Designing a minibinder for a GST C-terminal domain-containing protein

The target is a GST C-terminal domain-containing protein from Pseudictyota dubia.

Target sequence: MQRYAAKKAGFYPTDDIDALVCDECCDTLEEFLLKFPFAAKDEEEKKAKRAEFVKGPMTEISKFIEQKIQDAGGKGFVASGPSVADIMLMVNVKSVESGFMDYINTDFYTNYPGITAVTTAMKEHPKVKAYYDSLN

Starting binder sequence: SKKEKKKKKRKAKRKIIRELVSEIASILSKNEIPSSERRSIKALISVAQPVLDSDDDDDDDIEEDYSLEFLFLILLRIYNLLKPIVAPKNQ

Here is the predicted structure of the unmutated complex.
């Protein structure tokens, strides 16, 4: 679904190297969902599991993604424009910043300037901006 | 109180998810989406509906909190993947 939808919307890279990076980043960003601690017996355990998630997998994911953004020159995940990987990054960032996820600090991504730049650029992307502007 | 604040937060979370489901349903009704994707999304919404219709927050049900968080992540992903497909155009 994700790759098919991305190709139809023009959000999948045509360059083979960019496509490999896009796929790798999508797989890494999916680890956020796969490793998120959705189970605990009480609030104390929930808080502890969320703290371990933030220190472990969430940090590891964020460091990897930040490095890939910096390797691409700091403008986005891939040089050829926004991709499905940037959309998935936006989703993870929005879920945290919204405060919906208990015990996950909403300012976590302020430590990652590349991630911040990409999510800001995605909001200003012509297709994304045109859609949000049309909701007025 | 702590218990009442938690119930209020849970109700706000359900409202957010209901709005997200409504937006996804609107996209599905107004756009050509492949049949298999449409069926999968409708099936997920059907599984989510009983959690969204629950008004019983009298106990500290931590399992319901996790259901809401899981649904939020999945539905938010679906919504943001669907929006580029419905963006304008002859492509």
């Amino acid at each position: 679904m994700q790759r098919y939808a991305a190709k139809k919307a023009g959000f999948y890279p045509t360059d083979d190297i960019d496509a490999l990076v896009c796929d790798e980043c999508c797989d890494t960003l999916e680890e956020f969902l796969l490793k998120f601690p959705f189970a605990a017996k009480d609030e104390e355990e929930k808080k502890a599991k969320r703290a371990e998630f933030v220190k472990g997998p969430m940090t590891e994911i964020s460091k990897f993604i930040e490095q890939k953004i910096q390797d691409a020159g700091g403008k986005g995940f891939v040089a050829s424009g926004p991709s499905v990987a940037d959309i998935m990054l936006m989703v993870n960032v929005k879920s945290v910043e919204s405060g919906f996820m208990d015990y996950i600090n909403t300012d976590f991504y302020t430590n990652y300037p590349g991630i911040t730049a990409v999510t800001t650029a995605m909001k200003e992307h012509p297709k994304v901006k045109a859609y949000y502007d049309s909701l007025n | 109180s702590k218990k009442e604040k938690k119930k209020k937060k849970r109700k706000a979370k359900r409202k957010i998810i209901r709005e997200l489901v409504s937006e996804i349903a609107s996209i599905l009704s107004k756009n050509e989406i492949p049949s298999s994707e449409r069926r999968s999304i409708k099936a997920l919404i059907s599984v989510a509906q009983p959690v969204l219709d629950s008004d019983d927050d009298d106990d500290d049900d931590i399992e319901e909190d996790y259901s809401l968080e899981f649904l939020f992540l999945i539905l938010l992903r679906i919504y943001n993947l669907l929006k580029p497909i419905v963006a304008p155009k002859n492509q």

All structures and effects on binding described here are a model's predictions, plausible but not measured.

The first candidate makes the binder replacements I16R and E69A. I16 rests on the target's F100, while E69 touches F100 and M101, forms a salt bridge with R50 and hydrogen bonds to the backbone of D102. The pair is predicted to diminish binding greatly, and no reliable complex emerges. Alanine cannot make glutamate's polar bonds, though the arginine may also contribute.

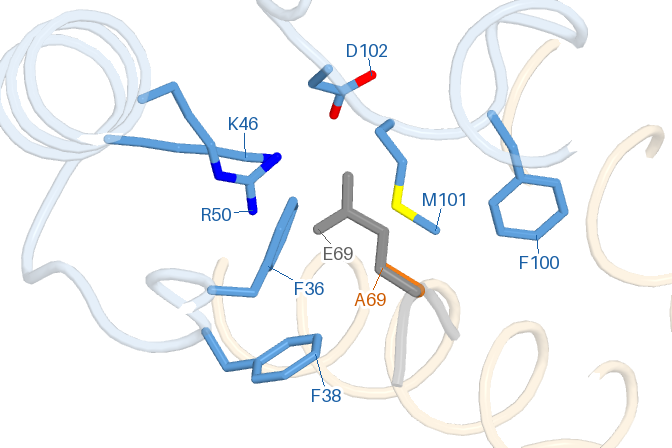
E69A, overlaid on the earlier pose near R50, F100 and D102, with the old side chain gray, the new one orange and target residues blue. These views use one predicted model apiece and draw its polar contacts as dashes; the description keeps to bonds found in a majority of the models.

Next come L76Y and R77N in the binder's third helix. L76 lies against the target's V91 and S95, and R77 pairs with E30 and touches L33. A large reduction in affinity is expected, with no dependable pose. Tyrosine may crowd the leucine's site, and asparagine lacks the charge for a salt bridge.

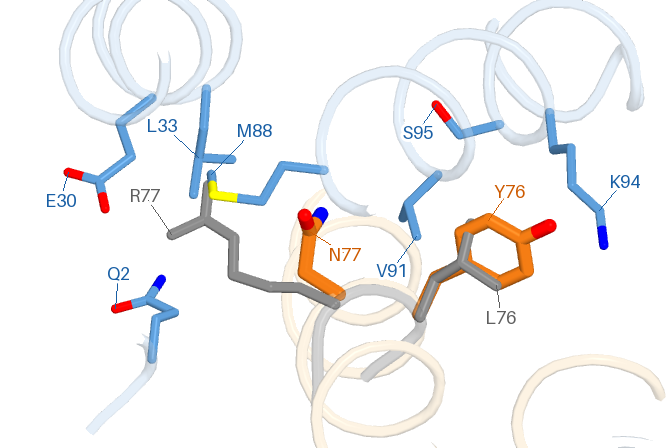
L76Y and R77N near the target's E30, L33, V91 and S95.

F70R and V86A alter the same helix, where F70 contacts the target's L33 and F38 and V86 has no consistent partner. This candidate is expected to enhance affinity and becomes the best design so far. R70 retains F38, A86 meets the target's Y131, and the binder's E23 gains a hydrogen bond to Y131. The smaller alanine may let this end settle closer, but neither replacement is tested alone.

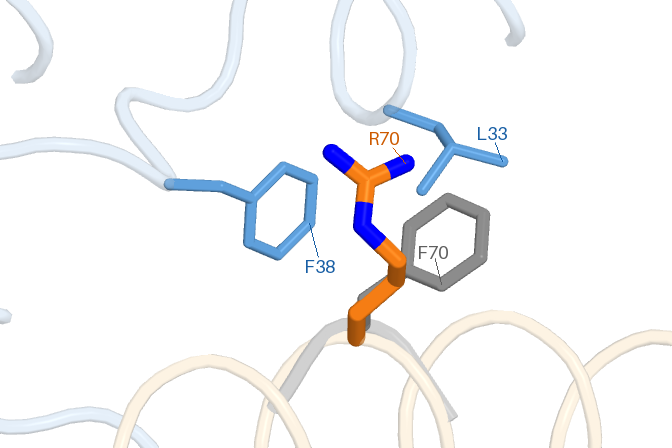
F70R with the target's L33 and F38.

With both carried forward, the next candidate adds K9R, F72V and P84L. K9 pairs with the target's D102, F72 touches S95 and F100, and P84 touches F11. Binding is predicted to diminish. R9 keeps the salt bridge and L84 adds the target's I87, but the binder's K13, I16 and I17 lose contacts with F100. Shrinking F72 may loosen the cluster around that ring.

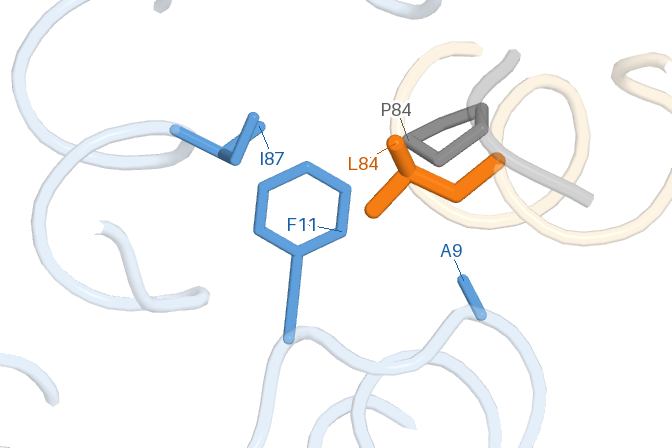
P84L with the target's A9, F11 and I87.

Another candidate combines I16V, L73N and A87M. I16 contacts the target's F100, L73 sits among L33, F36, F38 and M101, and A87, in a binder loop, touches K127. The combination is expected to reduce affinity sharply, and the binder cannot be placed reliably. A likely cause is the polar asparagine, which nonpolar neighbors cannot supply with hydrogen bonds.

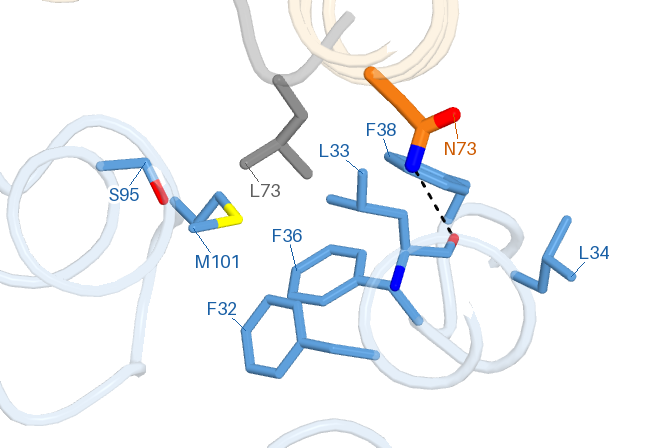
L73N among the target's L33, F36, F38 and M101.

Y66V and I85Y follow. Y66 lies across the target's F38, A39, A40 and K46 and hydrogen bonds to the A40 backbone, while I85 touches A5 and K8. Predicted binding is essentially unchanged, and the best design so far stands. V66 keeps only F38, and Y85 holds the same partners as isoleucine. The many contacts of Y66 may be worth less than they appear.

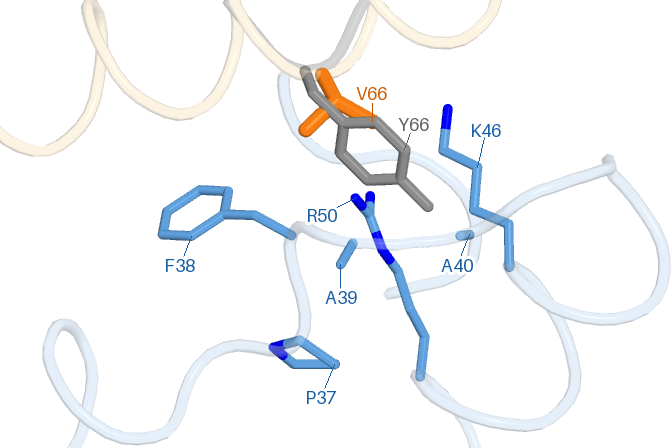
Y66V near the target's F38, A39, A40 and K46.

K13D, E37S and N80R involve all three binder helices. K13 touches the target's F100, bonds to its backbone and pairs with D102; E37 touches M1; N80 touches V91 and hydrogen bonds to K94. Together they are predicted to diminish binding severely, leaving no trustworthy pose. Repulsion could explain this, since aspartate would face the acidic D102 and arginine the basic K94.

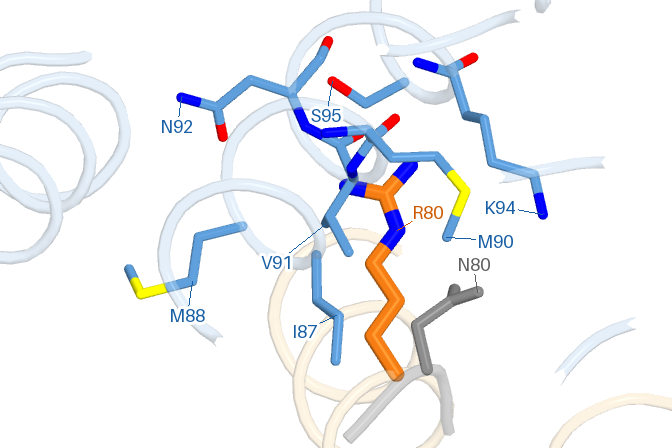
N80R, overlaid on the earlier pose near the target's V91 and K94.

In the candidate with K6R and P88F, the outgoing lysine pairs with the target's E43, and the loop proline touches A130 and S134. Reduced affinity is expected. R6 finds no steady partner, F88 lies against the target's A9 and K127 instead, and the binder's E23 loses its bond to Y131. Keeping the positive charge does not preserve the salt bridge, and the phenylalanine may displace the loop.

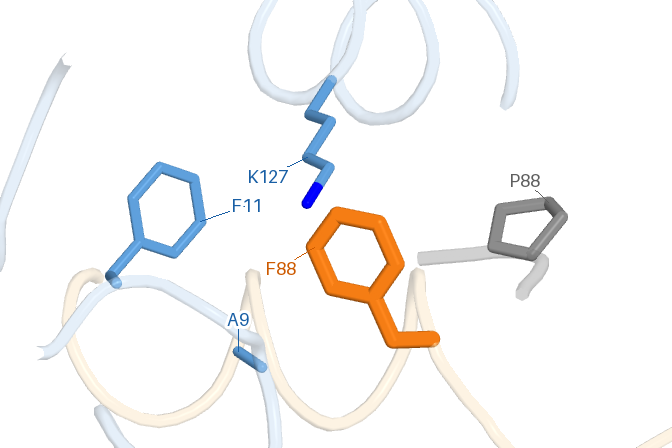
P88F near the target's A9, F11 and K127, with the old binder overlaid on the new pose.

I27L, F72I and L73E are then tried together. I27 grazes the target's Y131, F72 contacts S95 and F100, and L73 occupies the patch around L33, F38 and M101. They are predicted to diminish binding greatly, and no convincing complex forms. Burying a charge at position 73 is probably costly, consistent with the earlier asparagine.

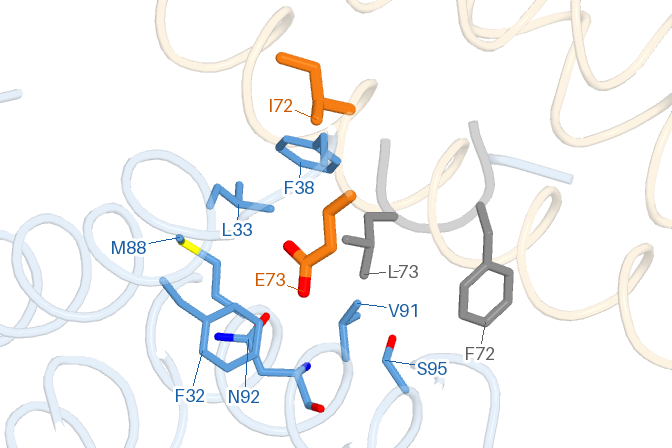
L73E and F72I near the target's L33, F38, V91 and S95.

The next pair is L68I and I85Q, where L68 rests on the target's F100 and I85 on A5 and K8. It is expected to reduce affinity. I68 still touches F100, but Q85 moves to A9, and the binder's P34 and E23 lose the target's Y4 and Y131, respectively. Glutamine may cover this helical surface less well than isoleucine or tyrosine.

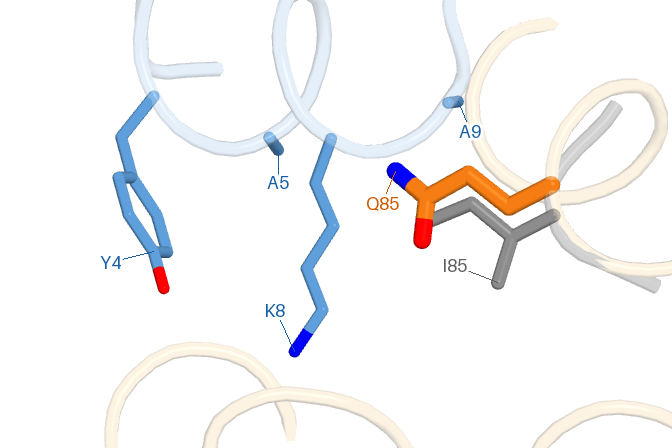
I85Q near the target's A5, K8 and A9.

E69L and F72Y both lie beside the target's F100. E69 also bonds to R50 and the D102 backbone, and F72 touches S95. Binding is predicted to diminish steeply, with no reliable pose. Leucine, like alanine, cannot make the polar bonds, and the tyrosine hydroxyl may lack room.

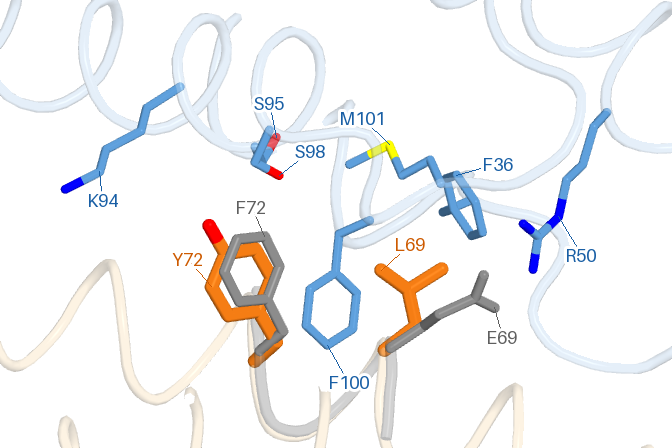
E69L and F72Y near the target's R50, S95, F100 and M101.

K30R, S40E and I74K come next. The binder's K30 and S40 have no steady target contacts, and I74 touches the target's L33. This candidate is predicted to boost binding and becomes the best design so far, so all three are kept. R30 and E40 only brush the target's Y131 and M1, respectively, and K74 still touches L33. The binder's I41, E69 and N80 gain contacts with M1, F38 and M90, in that order. A subtle repositioning is possible, but the contacts offer no clear explanation.

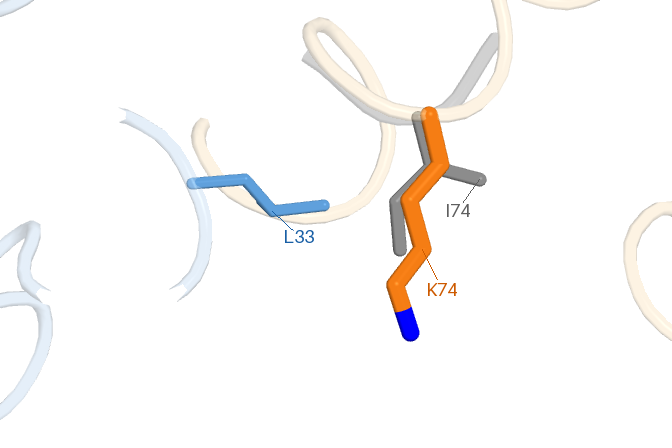
I74K with the target's L33.

L81Y and I85V face the target's first helix, where L81 touches Q2 and I85 now touches K8 and A9. They are expected to reduce affinity substantially. Y81 keeps Q2 and V85 shifts to A5, while the binder's E23 and I27 lose Y131 and its L68 loses F100. Such distant losses suggest that the altered shapes tilt the whole binder.

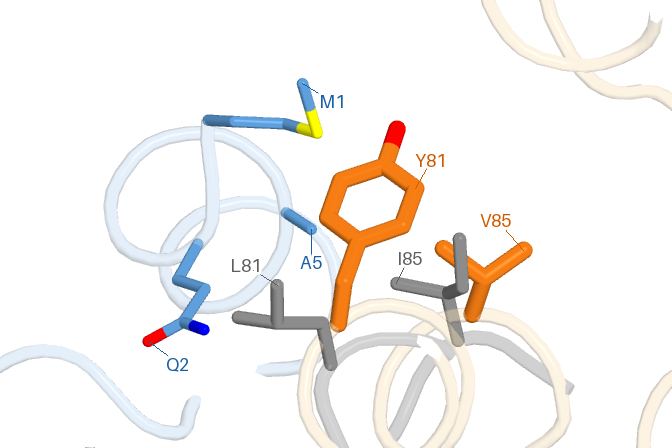
L81Y and I85V near the target's M1, Q2 and A5, with the old binder overlaid on the new pose.

K13I and I27F change the binder's first helix. K13 engages the target's F100 and D102, and I27 rests on Y131. The pair is predicted to diminish binding greatly, and the pose becomes uncertain. Isoleucine can make neither the hydrogen bond nor the salt bridge of lysine, although the bulkier F27 could also interfere.

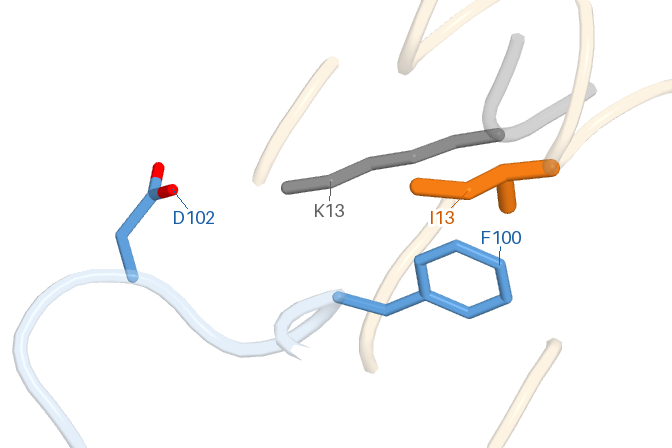
K13I with the target's F100 and D102.

Another candidate carries K6R, I33V and F72H. K6 pairs with the target's E43, I33 grazes Y4, and F72 contacts S95 and F100. A large reduction in affinity is expected. R6 hardly reaches E43, V33 has no steady partner, and the binder's E23 and I27 lose Y131. H72 keeps both neighbors, but its smaller, more polar ring may suit them less well.

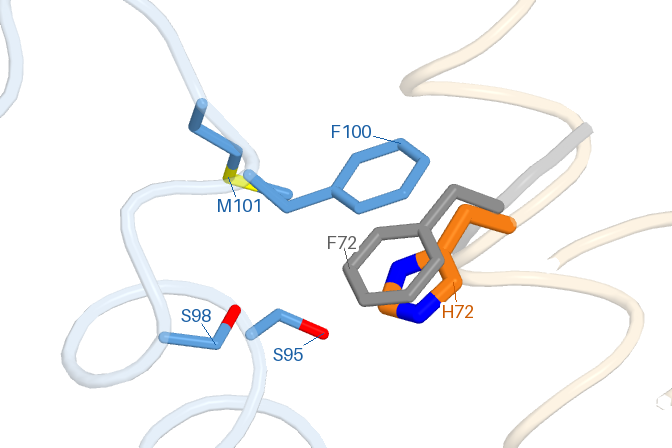
F72H near the target's S95, F100 and M101.

Y66H is then paired with L81K. Y66 spans the target's F38 to A40 and K46, and L81 touches Q2. This is predicted to diminish binding severely, without a dependable pose. Since valine was tolerated at position 66, losing tyrosine is unlikely to be the whole cause; the new histidine or the charge at position 81 may be responsible.

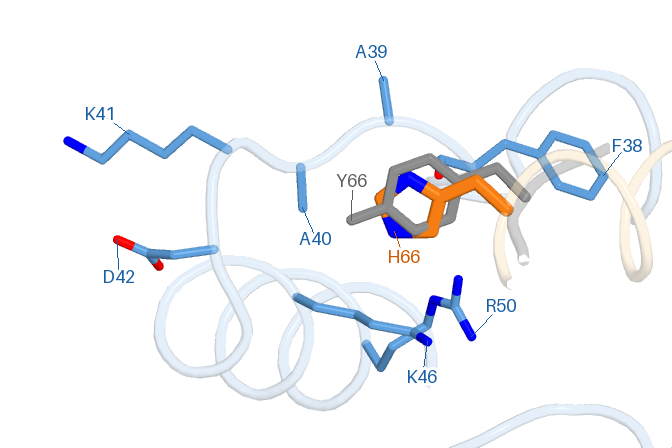
Y66H near the target's F38, A39, A40 and K46.

E37L and Y66A replace a glutamate that touches the target's M1 and the tyrosine that covers F38 to A40 and K46. The candidate is expected to enhance affinity and is carried forward as the best design so far. L37 contacts both M1 and Y4, A66 keeps only F38, and the binder's I62 gains A40 and K46. Leucine probably suits its nonpolar neighbors, and alanine may make room for I62, though their contributions cannot be separated.

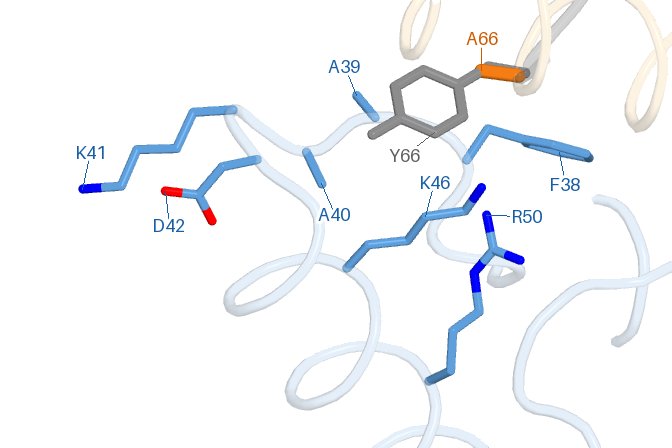
Y66A near the target's F38, A39, A40 and K46.

I62V, L81V and K83A each shorten a binder side chain. I62 touches the target's A40, D42, E43 and K46, and L81 touches Q2; K83 lies against Y131 and Y132, hydrogen bonding to the latter. Binding is predicted to diminish greatly. V62 loses E43 and K46, V81 retains Q2, and A83 keeps only Y131. The lost reach seems to outweigh removing a positive charge near the target's K94.

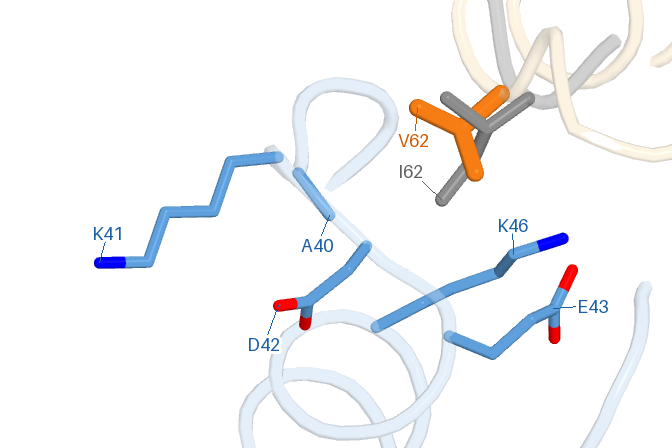
I62V near the target's A40, D42, E43 and K46.

K13I and E69Y alter two residues that both contact the target's F100 and D102, with E69 also pairing with R50. They are expected to reduce affinity sharply, and no reliable complex emerges. Both salt bridges become impossible, which probably undermines this part of the interface.

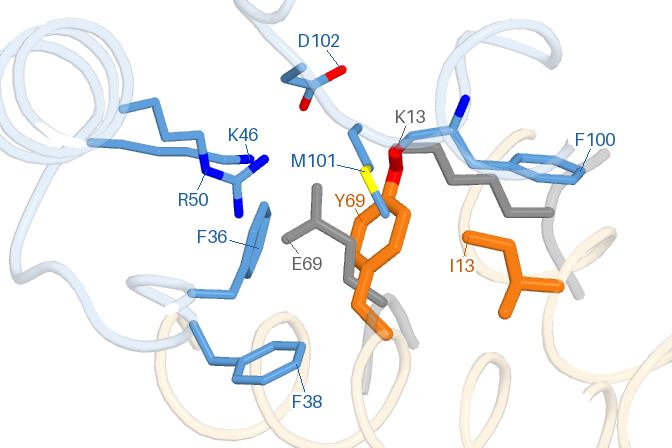
E69Y and K13I near the target's R50, F100, M101 and D102.

The best design overall carries K30R, E37L, S40E, Y66A, F70R, I74K and V86A. It is predicted to bind far better than the starting design, and its interface is modelled with confidence.

Final binder sequence: SKKEKKKKKRKAKRKIIRELVSEIASILSRNEIPSSLRREIKALISVAQPVLDSDDDDDDDIEEDASLERLFLKLLRIYNLLKPIAAPKNQ

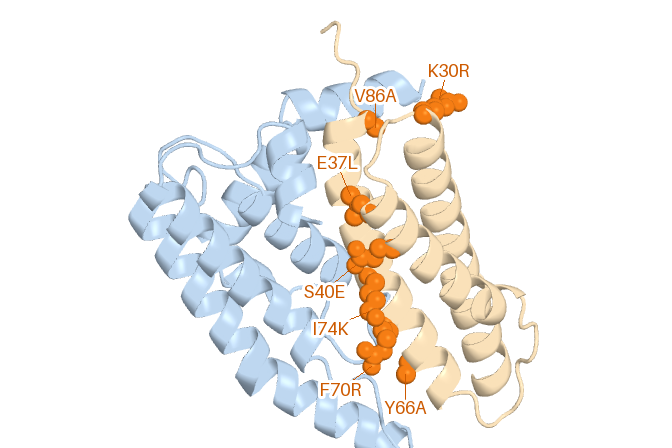
The final complex, with the target pale blue, the binder pale orange and side chains that differ from the start as orange spheres.

Because replacements always come in groups, lessons about single positions remain inferences. The predictions favor a nonpolar center, with the binder's L73 against the target's F32, L33, F38 and M101, its L76 against V91, and its I16, I17, L68 and F72 around F100. Beside this center they favor charged side chains: K13 for the target's D102 and F100 backbone, E69 for R50 and the D102 backbone, R77 for E30, and lysine rather than arginine at position 6 for E43.

At the edges, the predictions favor the binder's L37 against the target's M1 and Y4, L81 against Q2, I62 against K46, and K83 against Y132. They also favor small side chains at binder positions 66 and 86, while 70 and 74 accept long, basic ones. They argue against polar or charged residues at position 73, against removing the charge at 13 or 69, and against even modest changes to F72 or L81.